Side-chain swaps in a minibinder against a bacterial IraD/Gp25-like domain-containing protein

Target sequence: MSGNESFLGTGFSFPISVDNTGNIAQSRYENSIADSIHIILSTSRGERVMRPDFGCNLNDLVFAPNNARTLALAKHYVEEALTRWEHRIVLQDVSVQSDPDRENQINVKIRYLVRSVNTYFNMVYPFYLERGELDTQSQLG

Starting minibinder, 92 residues: SKEVEKTLEEFEKKFKKTDSIKEKAIIAKDLAKKFSNKLKGKNKKYLEILFRPTQELLELSEKTEDKEELEIIFATIESFFDMIVAIIEKSQ

Computed backbone of the complex, before any changes:
């Protein structure tokens, strides 16, 4: 018997009022986590009066070359942002791969444990690097 | 817009002045609700998605005395407020 399957004690059960359709309520909770991850990763850090560092450094890699260093940085930035801002999960793994069909896209695969249900989930976050092709063409002119 | 930025600053000040999970949740929900009909597409969906879990987290906080659970709830509500602000700003 796992000794600590409710890391948060009894506080994170879904409400009884949704128990007749508990499958639906749990699905909404899991979707809310996935959408939270998207919001965190898609938000560039910028100056805010009250929260200047919210967001993810992943967005600093727009225009970076699609190489092993960029993939490693993307992994670290995603790990940092999700650990800092999404408290309902425990990150298990972040792996980053170049998209096989798009030279300026990387795919961030995220495996995480949802604390309240002690269940693993996977999602893929595509990230678009944008290309430096315009700089090369301006030199050819 | 300047009016949206002024509204966000007012909500941010109210949010920071309290350490109450209940008050923070209400402030976050009020902000999401104020803008939910003004946004479209995924941004509207994201505000709607954040509204319900914020209420659920408040209700859970009233059922538990576990300090670690309360800390996670508090931090999640703070992150939700920041996400709501970011969604509204990005929609401008």
């Amino acid at each position: 018997m796992s000794g600590n399957e409710s890391f948060l004690g009894t506080g994170f059960s879904f409400p009884i009022s949704v128990d007749n359709t508990g499958n639906i309520a749990q699905s909404r909770y899991e979707n809310s986590i996935a959408d939270s991850i998207h919001i965190i990763l898609s938000t560039s850090r910028g100056e805010r009066v009250m929260r200047p560092d919210f967001g993810c450094n992943l967005n600093d890699l727009v225009f970076a070359p699609n190489n092993a260093r960029t993939l490693a940085l993307a992994k670290h930035y995603v790990e940092e942002a999700l650990t800092r801002w999404e408290h309902r999960i425990v990150l298990q793994d972040v792996s980053v791969q170049s998209d096989p069909d798009r030279e300026n896209q990387i795919n961030v695969k995220i495996r995480y444990l949802v604390r309240s249900v002690n269940t693993y989930f996977n999602m893929v976050y595509p990230f678009y690097l944008e290309r430096g092709e315009l700089d090369t063409q301006s030199q050819l002119g | 817009s300047k009016e949206v930025e002024k509204t966000l600053e007012e909500f941010e000040k109210k949010f920071k002045k309290t350490d109450s999970i209940k008050e923070k949740a209400i402030i976050a929900k009020d902000l999401a609700k104020k803008f939910s009909n003004k946004l479209k597409g995924k941004n509207k969906k994201y505000l709607e998605i954040l509204f319900r879990p914020t209420q659920e987290l408040l209700e859970l906080s009233e059922k538990t005395e576990d300090k670690e659970e309360l800390e996670i709830i508090f931090a999640t509500i703070e992150s939700f407020f920041d996400m709501i602000v970011a969604i509204i700003e990005k929609s401008q």

The site on this IraD/Gp25-like protein combines a hydrophobic patch (Ile39, Ile40, Phe54), a loop running from Arg48 to Arg51, and an aromatic and basic surface (Trp85, His87, Arg88, Arg115). The binder meets it mainly through helices 3 and 4. Binder Tyr46, Leu50 and Met83 cover the patch, while binder Asp82 forms a salt bridge with target Arg51. All structures here are models, so every effect on binding is a prediction, not a measurement. Each mutant is made from and compared with the parent, the best design so far.

Ser79Gly/Ala86Val, both in helix 4, underperforms the starting design badly in silico. In the parent, Ser79 hydrogen-bonds to target His87 and the backbone of target Trp85, and Ala86 rests on target Phe54. The mutant cannot be placed reliably on the target. Glycine removes the hydroxyl and valine may crowd a tight spot, so either could be responsible.

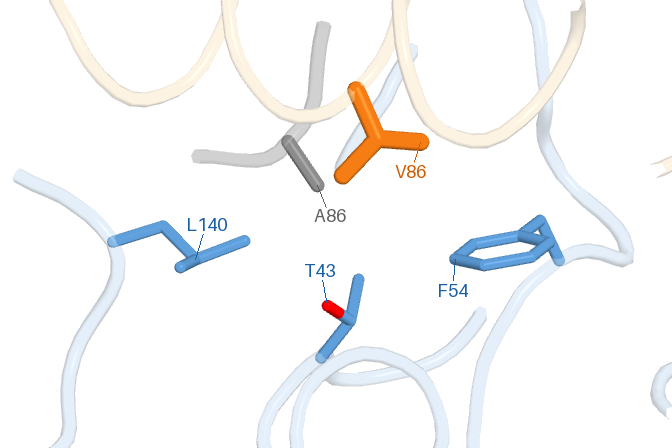
Ala86Val near target Thr43, Phe54 and Leu140, with the old side chain in gray, the new one in orange and target residues in blue. In every panel, a dashed line is a polar contact in that particular model; the text goes by what most predictions agree on, which may be fewer bonds.

Ile72Tyr/Ala75Thr/Ser79Val is expected to hurt greatly. All three original helix 4 residues touch target His87, and Ile72 also reaches target Phe12 and Arg115. No dependable binding mode emerges. Added bulk, a lost hydroxyl at 79 and two new β-branched residues in a helix are all plausible costs.

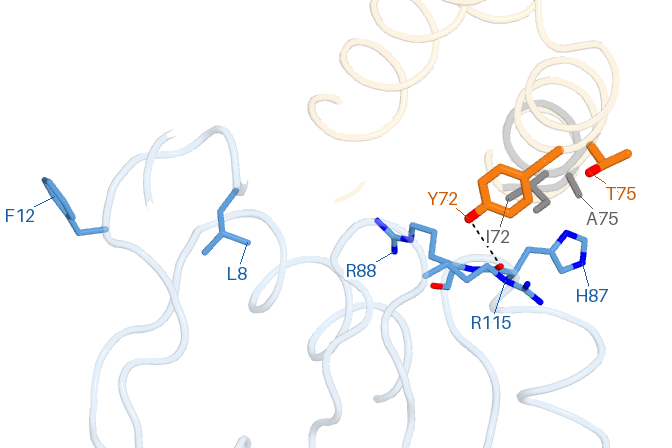
Ile72Tyr and Ala75Thr near target Phe12, His87, Arg88 and Arg115.

In silico, Ile49Tyr/Met83Asn underperforms by a wide margin. The parent's Ile49, in helix 3, lies against target Asp35, and Met83 spans target Ser36, Ile39, Ile40 and Phe54. The mutant's placement is uncertain, but a short, polar asparagine probably suits that greasy patch poorly. The tyrosine may also contribute.

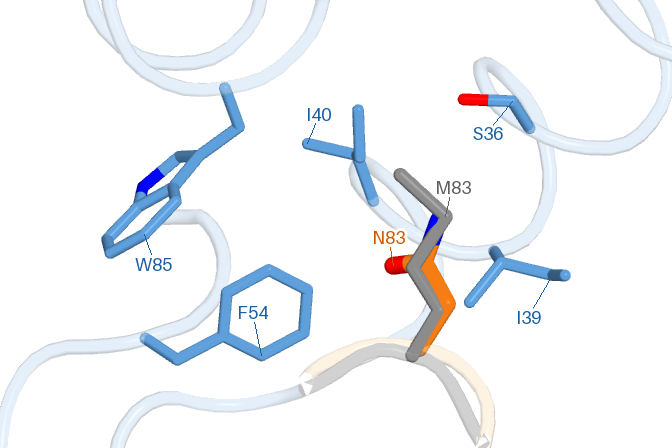
Met83Asn, laid onto the parent's pose, among target Ser36, Ile39, Ile40 and Phe54.

Leu60Glu/Thr76Asp is expected to hurt severely. Leu60 in helix 3 originally contacts target Phe12, and Thr76 in helix 4 contacts target Arg88. Although aspartate could in principle pair with arginine, the mutant yields no credible complex. Stripping water from carboxylates at these packing positions may cost more than any pairing returns.

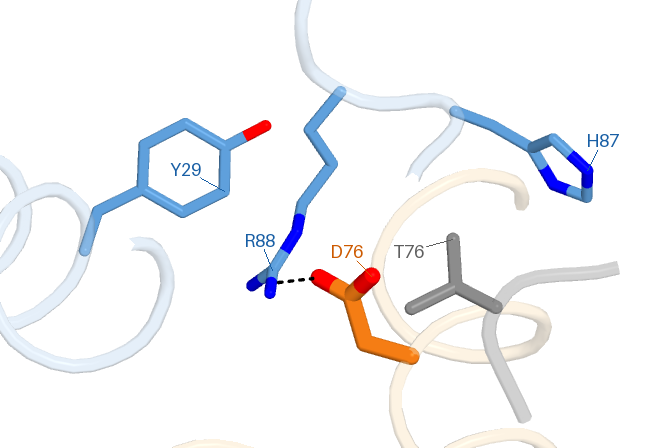
Thr76Asp near target Tyr29, His87 and Arg88.

Lys90Gln, near the end of helix 4, outperforms the parent in silico and is carried forward. Lysine hydrogen-bonds to the backbone of target Ser42, whereas glutamine only brushes target Thr43, Ser44 and Arg48. The binder shifts, bringing Ser79 against target Trp85 and taking Met83 off target Ser36. The benefit may come from this reseating, or from removing a positive charge near target Arg48.

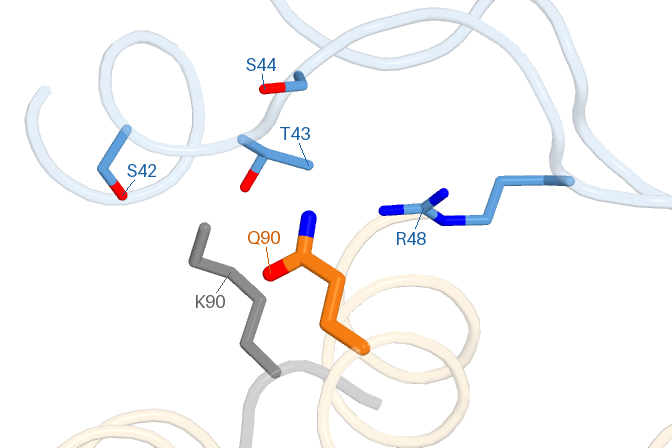
Lys90Gln near target Ser42, Thr43, Ser44 and Arg48.

Lys29Met, in helix 2, underperforms the new parent in silico. Neither side chain holds a lasting contact with the target. Elsewhere, binder Glu9 loses its packing against target Met50, but the contacts do not show how the swap would cause this.

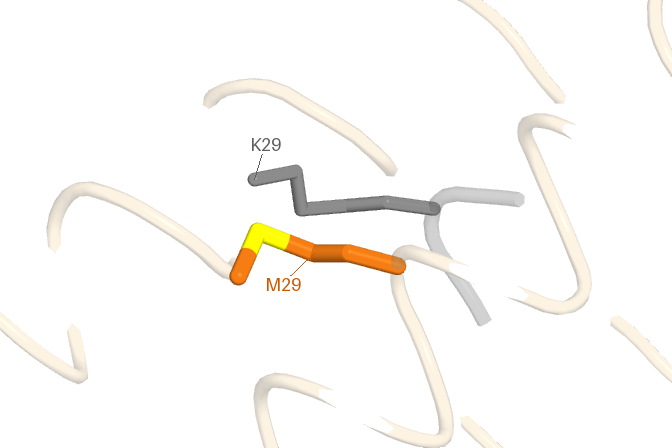
Lys29Met, with no target residue close enough to draw.

Tyr46Leu/Ile72Met is expected to hurt considerably. Tyr46 in helix 3 covers target Ile39, a contact leucine does not sustain. Ile72 touches target His87, Arg88 and Arg115, of which methionine keeps only His87. The binder moves, and although Met83 regains target Ser36, Ser79 loses its packing on target Trp85 and its hydrogen bond to His87. Both swaps give up contacts, so their shares are unclear.

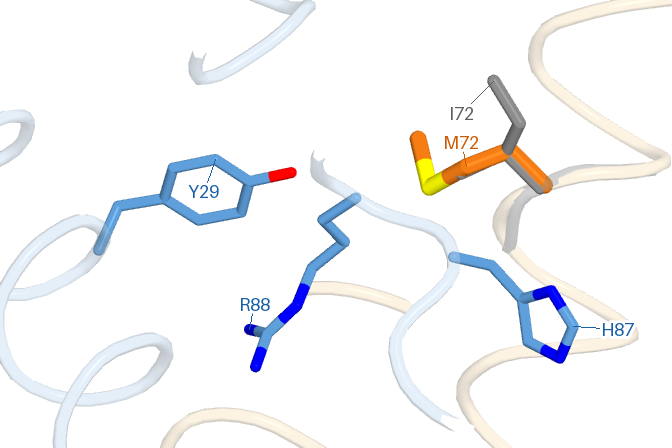
Ile72Met near target Tyr29, His87 and Arg88, with the parent laid onto the new pose.

Phe15Trp/Pro53Trp strongly underperforms in silico. Position 15 in helix 1 only grazes target Arg51 with either ring. In helix 3, Pro53 sits on target Ser32, and tryptophan extends to Arg28 and Tyr29 as well. The shifted binder gains a contact between Phe81 and target Arg51, but Ile49 leaves target Asp35, Leu50 leaves target Ile39, and Ser79 loses its bond to target His87. The large ring at 53 may lever the binder off its central contacts.

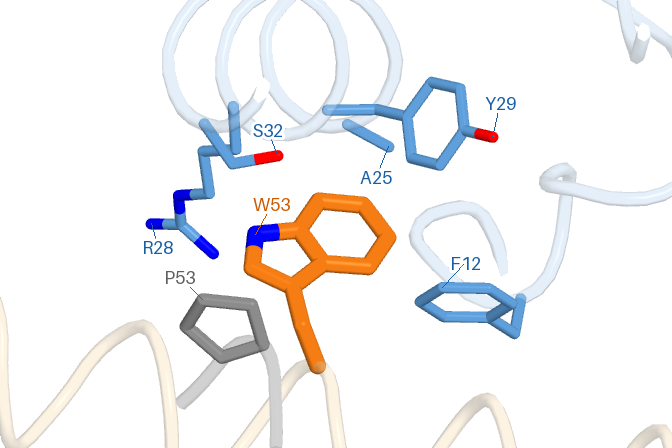
Pro53Trp near target Arg28, Tyr29 and Ser32.

Glu9Asp/Glu56Ile is expected to hurt substantially. In the parent, Glu9 in helix 1 leans on target Met50, and Glu56 in helix 3 just reaches target Arg28. The mutant has no trustworthy docked arrangement. Shorter reach at 9 or the loss of a negative charge near the arginine could account for this.

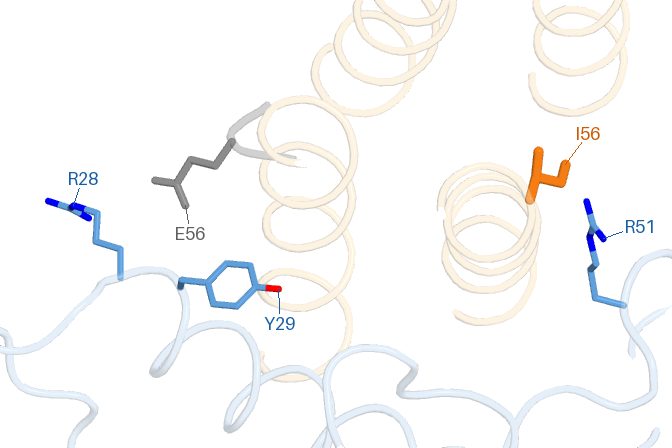
Glu56Ile, laid onto the parent's pose, with target Arg28, Tyr29 and Arg51.

Ile49Met/Ala75Val underperforms markedly in silico. Methionine still lies against target Asp35, and valine, like alanine, against target His87. The contacts do not explain the result, and keeping the same partners evidently does not guarantee an equally good design.

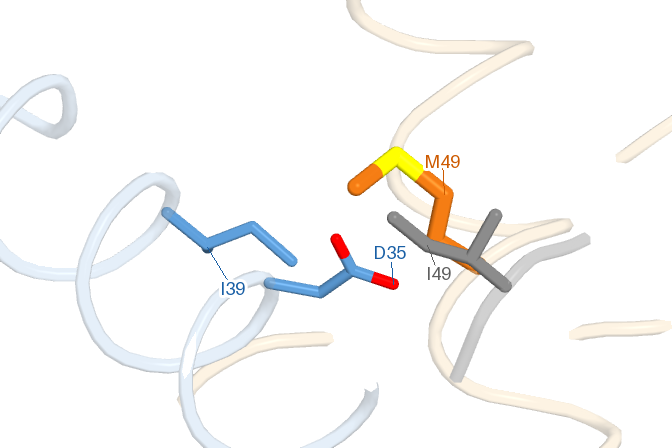
Ile49Met near target Asp35 and Ile39.

Together, Ile72Tyr/Met83Thr are expected to hurt greatly. The parent's Ile72 fits against target His87, Arg88 and Arg115, and its Met83 against target Ile39, Ile40 and Phe54. Modeling finds no convincing pose for the mutant. Tyrosine may be too large for the first site, or threonine too short and polar for the second.

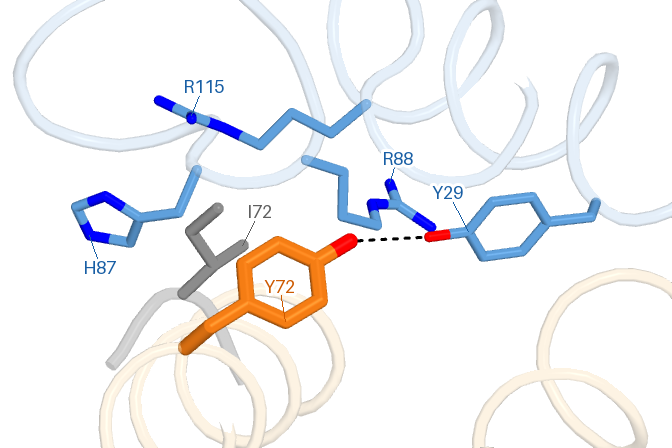
Ile72Tyr near target Tyr29, His87, Arg88 and Arg115.

Glu5Leu/Lys40Ser/Glu69Leu is expected to help, and all three swaps join Lys90Gln in the parent. Position 5 in helix 1 and position 40 in a loop make no persistent target contact before or after. Glu69 in helix 4 makes none either, but leucine there lightly touches target Pro15 and Ser116. As the binder resettles, its Leu8 meets target Met50 and its Leu60 meets target Phe14 and Pro15, while Ser79 stops packing against target Trp85. The added hydrophobic contact may explain the gain, though no single swap can be credited.

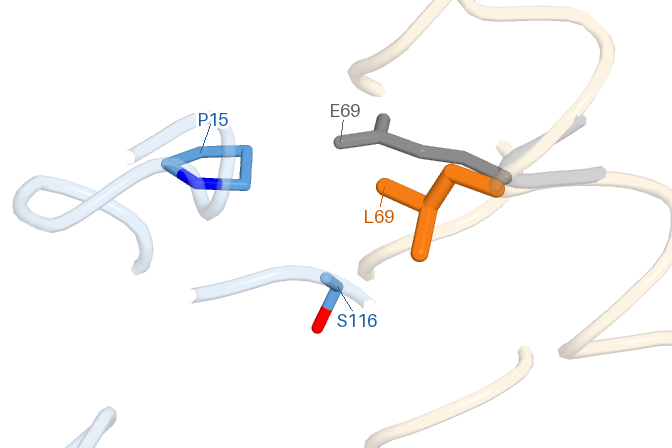
Glu69Leu near target Pro15 and Ser116, with the previous parent laid onto the new pose.

Glu89Arg, in helix 4, underperforms this parent heavily in silico. Glutamate nestles against target Arg48 and Val49 and hydrogen-bonds to the backbone of target Val49 and Met50. Arginine merely rests on Met50, and binder Leu60 and Ala86 lose target Phe14 and Arg48, respectively. Arginine cannot accept hydrogen bonds from backbone amides and is probably repelled by this basic loop.

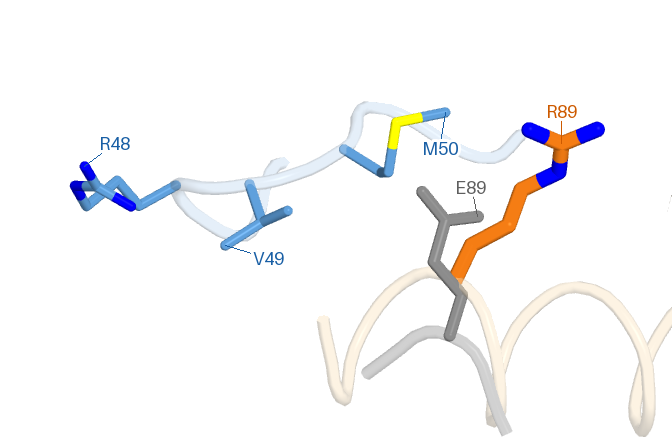
Glu89Arg near target Arg48, Val49 and Met50.

Lys29Met, repeated on the current parent, is expected to make little difference and is not kept. Again neither residue engages the target. Its earlier penalty therefore seems to depend on the surrounding design.

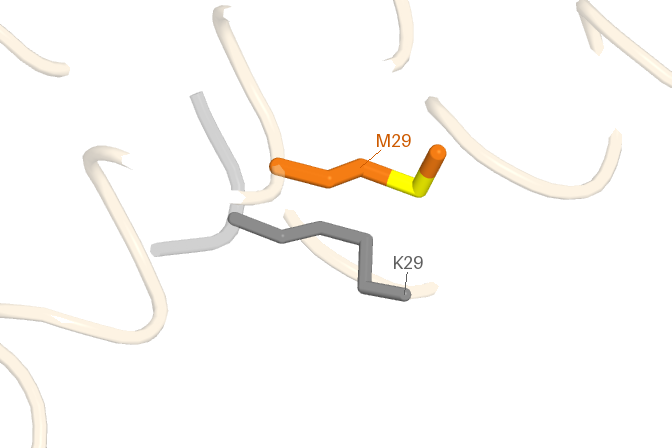
Lys29Met, with no target residue within drawing range.

Glu89Met is expected to hurt severely. Methionine retains packing against target Arg48 but loses the backbone hydrogen bonds to target Val49 and Met50. Binder Leu60 also parts from target Pro15, and Ala86 from target Arg48. Since a neutral residue fares badly too, repulsion alone is unlikely to explain the arginine result, and the carboxylate itself appears to matter.

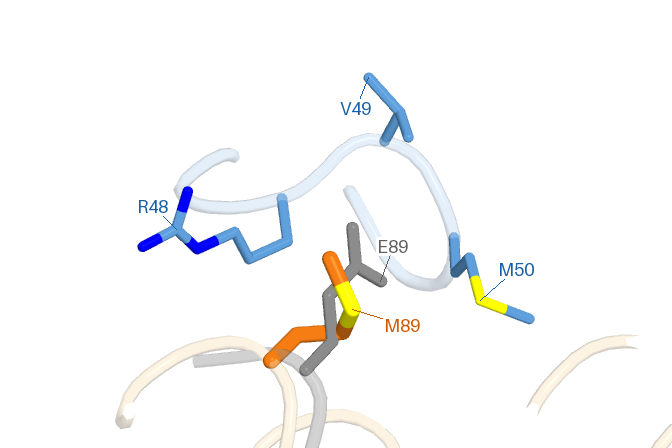
Glu89Met near target Arg48, Val49 and Met50.

In silico, Ile72Leu underperforms by a large margin. Isoleucine contacts target Arg88 and Arg115 in this parent, whereas leucine contacts His87 and Arg88. The two are isomers, so shape appears to count here beyond size or hydrophobicity. The earlier methionine at this position also loses target Arg115.

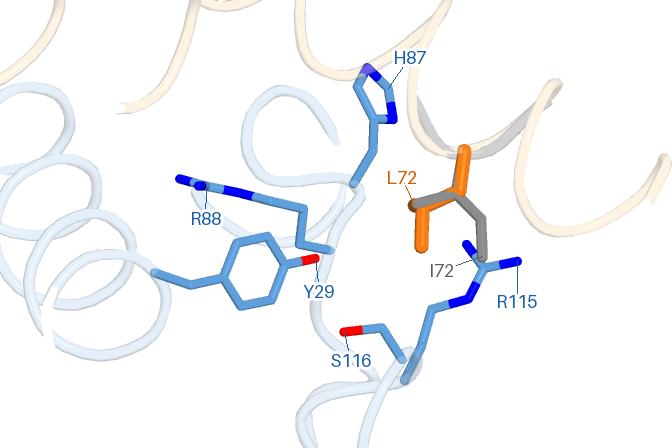
Ile72Leu near target His87, Arg88 and Arg115, with the parent laid onto the new pose.

Glu9Tyr/Val85Tyr is expected to hurt a great deal. Glu9 and helix 4's Val85 both adjoin target Met50, and Val85 also touches target Arg51. The mutant settles into no reliable position. Two aromatic rings may overfill the space that receives this target loop, although either alone could be at fault.

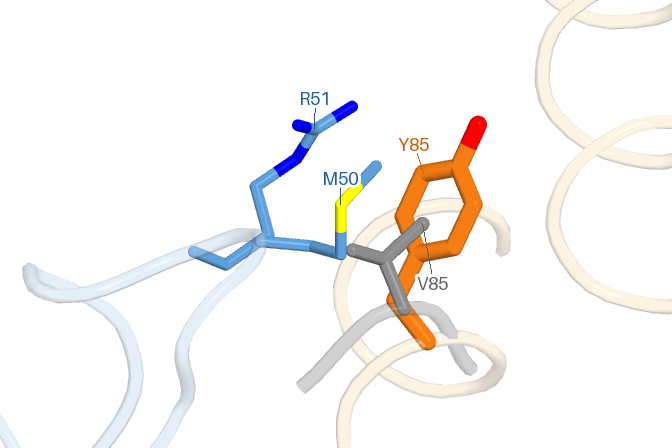
Val85Tyr near target Met50 and Arg51.

Lys42Thr/Met83Ile underperforms sharply in silico. Position 42 in helix 3 has no stable target contact in either form. Met83 reaches target Ile40 and Phe54, but isoleucine reaches only Phe54, and binder Leu60 and Ala86 lose target Pro15 and Arg48, respectively. This suggests that methionine's length matters as well as its nonpolar character, though an effect of the threonine cannot be excluded.

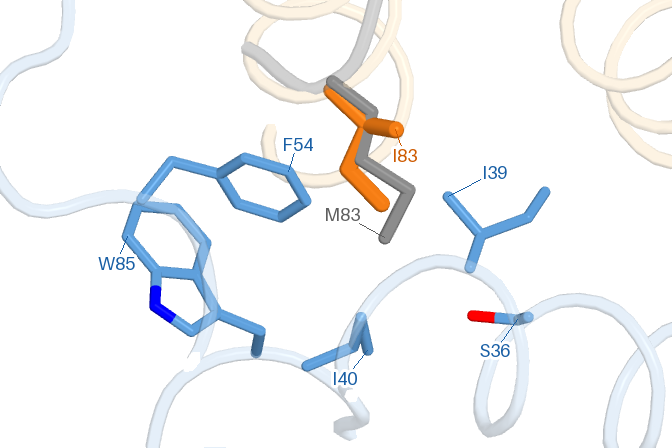
Met83Ile among target Ser36, Ile39, Ile40 and Phe54.

Pro53Gly/Glu65Lys outperforms the parent in silico, and both swaps are kept. Proline presses on target Ser32, which glycine scarcely meets, and loop position 65 holds no regular target contact either way. Binder Glu56 now packs against target Arg28, and Leu60 trades target Phe14 and Pro15 for Tyr29. Removing proline may let helix 3 settle against the target's helix, but the charge reversal at 65 could also contribute.

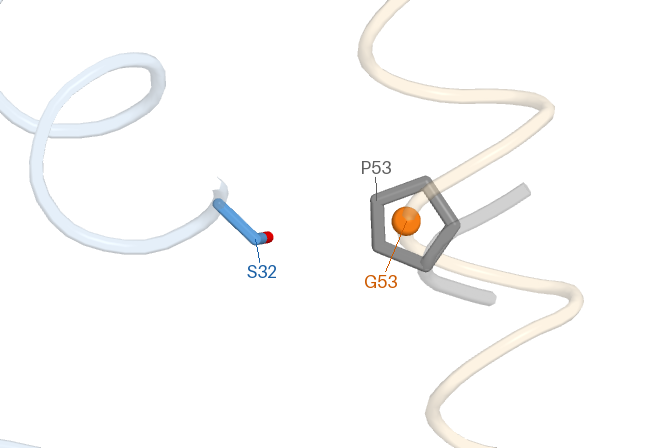
Pro53Gly near target Ser32.

The best design overall is thus Glu5Leu/Lys40Ser/Pro53Gly/Glu65Lys/Glu69Leu/Lys90Gln. It far outperforms the starting design in silico, and its interface is predicted with confidence.

Final sequence: SKEVLKTLEEFEKKFKKTDSIKEKAIIAKDLAKKFSNKLSGKNKKYLEILFRGTQELLELSEKTKDKELLEIIFATIESFFDMIVAIIEQSQ

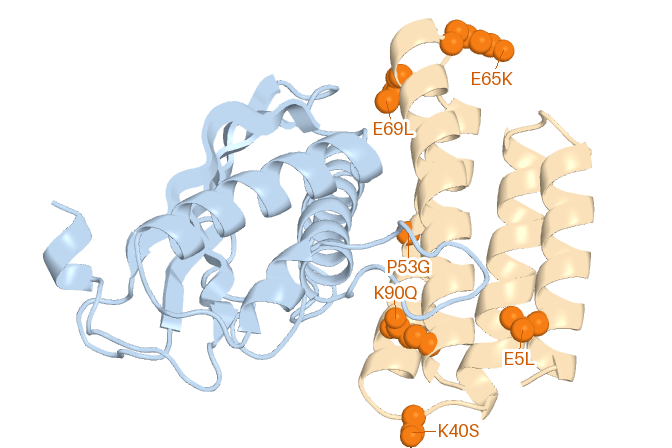
The whole final complex, with the target in pale blue, the binder in pale orange and side chains that differ from the start as orange spheres.

The predictions favor a binder that preserves the contact face of helix 4. Single swaps give the clearest evidence at two positions: a glutamate at 89 to hydrogen-bond with the backbone of target Val49 and Met50, and an isoleucine at 72 against target Arg88 and Arg115. Combined swaps suggest a long, nonpolar methionine at 83 for target Ile40 and Phe54, and a serine at 79 for target Trp85 and His87. They also point to compact residues at 75, 76, 85 and 86. In the final model, binder Tyr46 and Leu50 cover target Ile39, Leu8 covers target Met50, and Leu57 and Leu60 cover target Tyr29. Acidic side chains complement the target's arginines, with binder Glu12 and Asp82 pairing with Arg51 and Glu68 with Arg115.

The predicted gains come from swaps at the edge of the interface or outside it, including glutamine at 90 and, alongside other changes, leucine at 69 and glycine at 53. The predictions disfavor replacing Glu89 or Ile72, even with an isomer in the latter case. With less certainty, they also argue against shortening Met83, removing the hydroxyl of Ser79, placing acids at 60 and 76, and introducing large aromatic rings at positions that already pack against the target.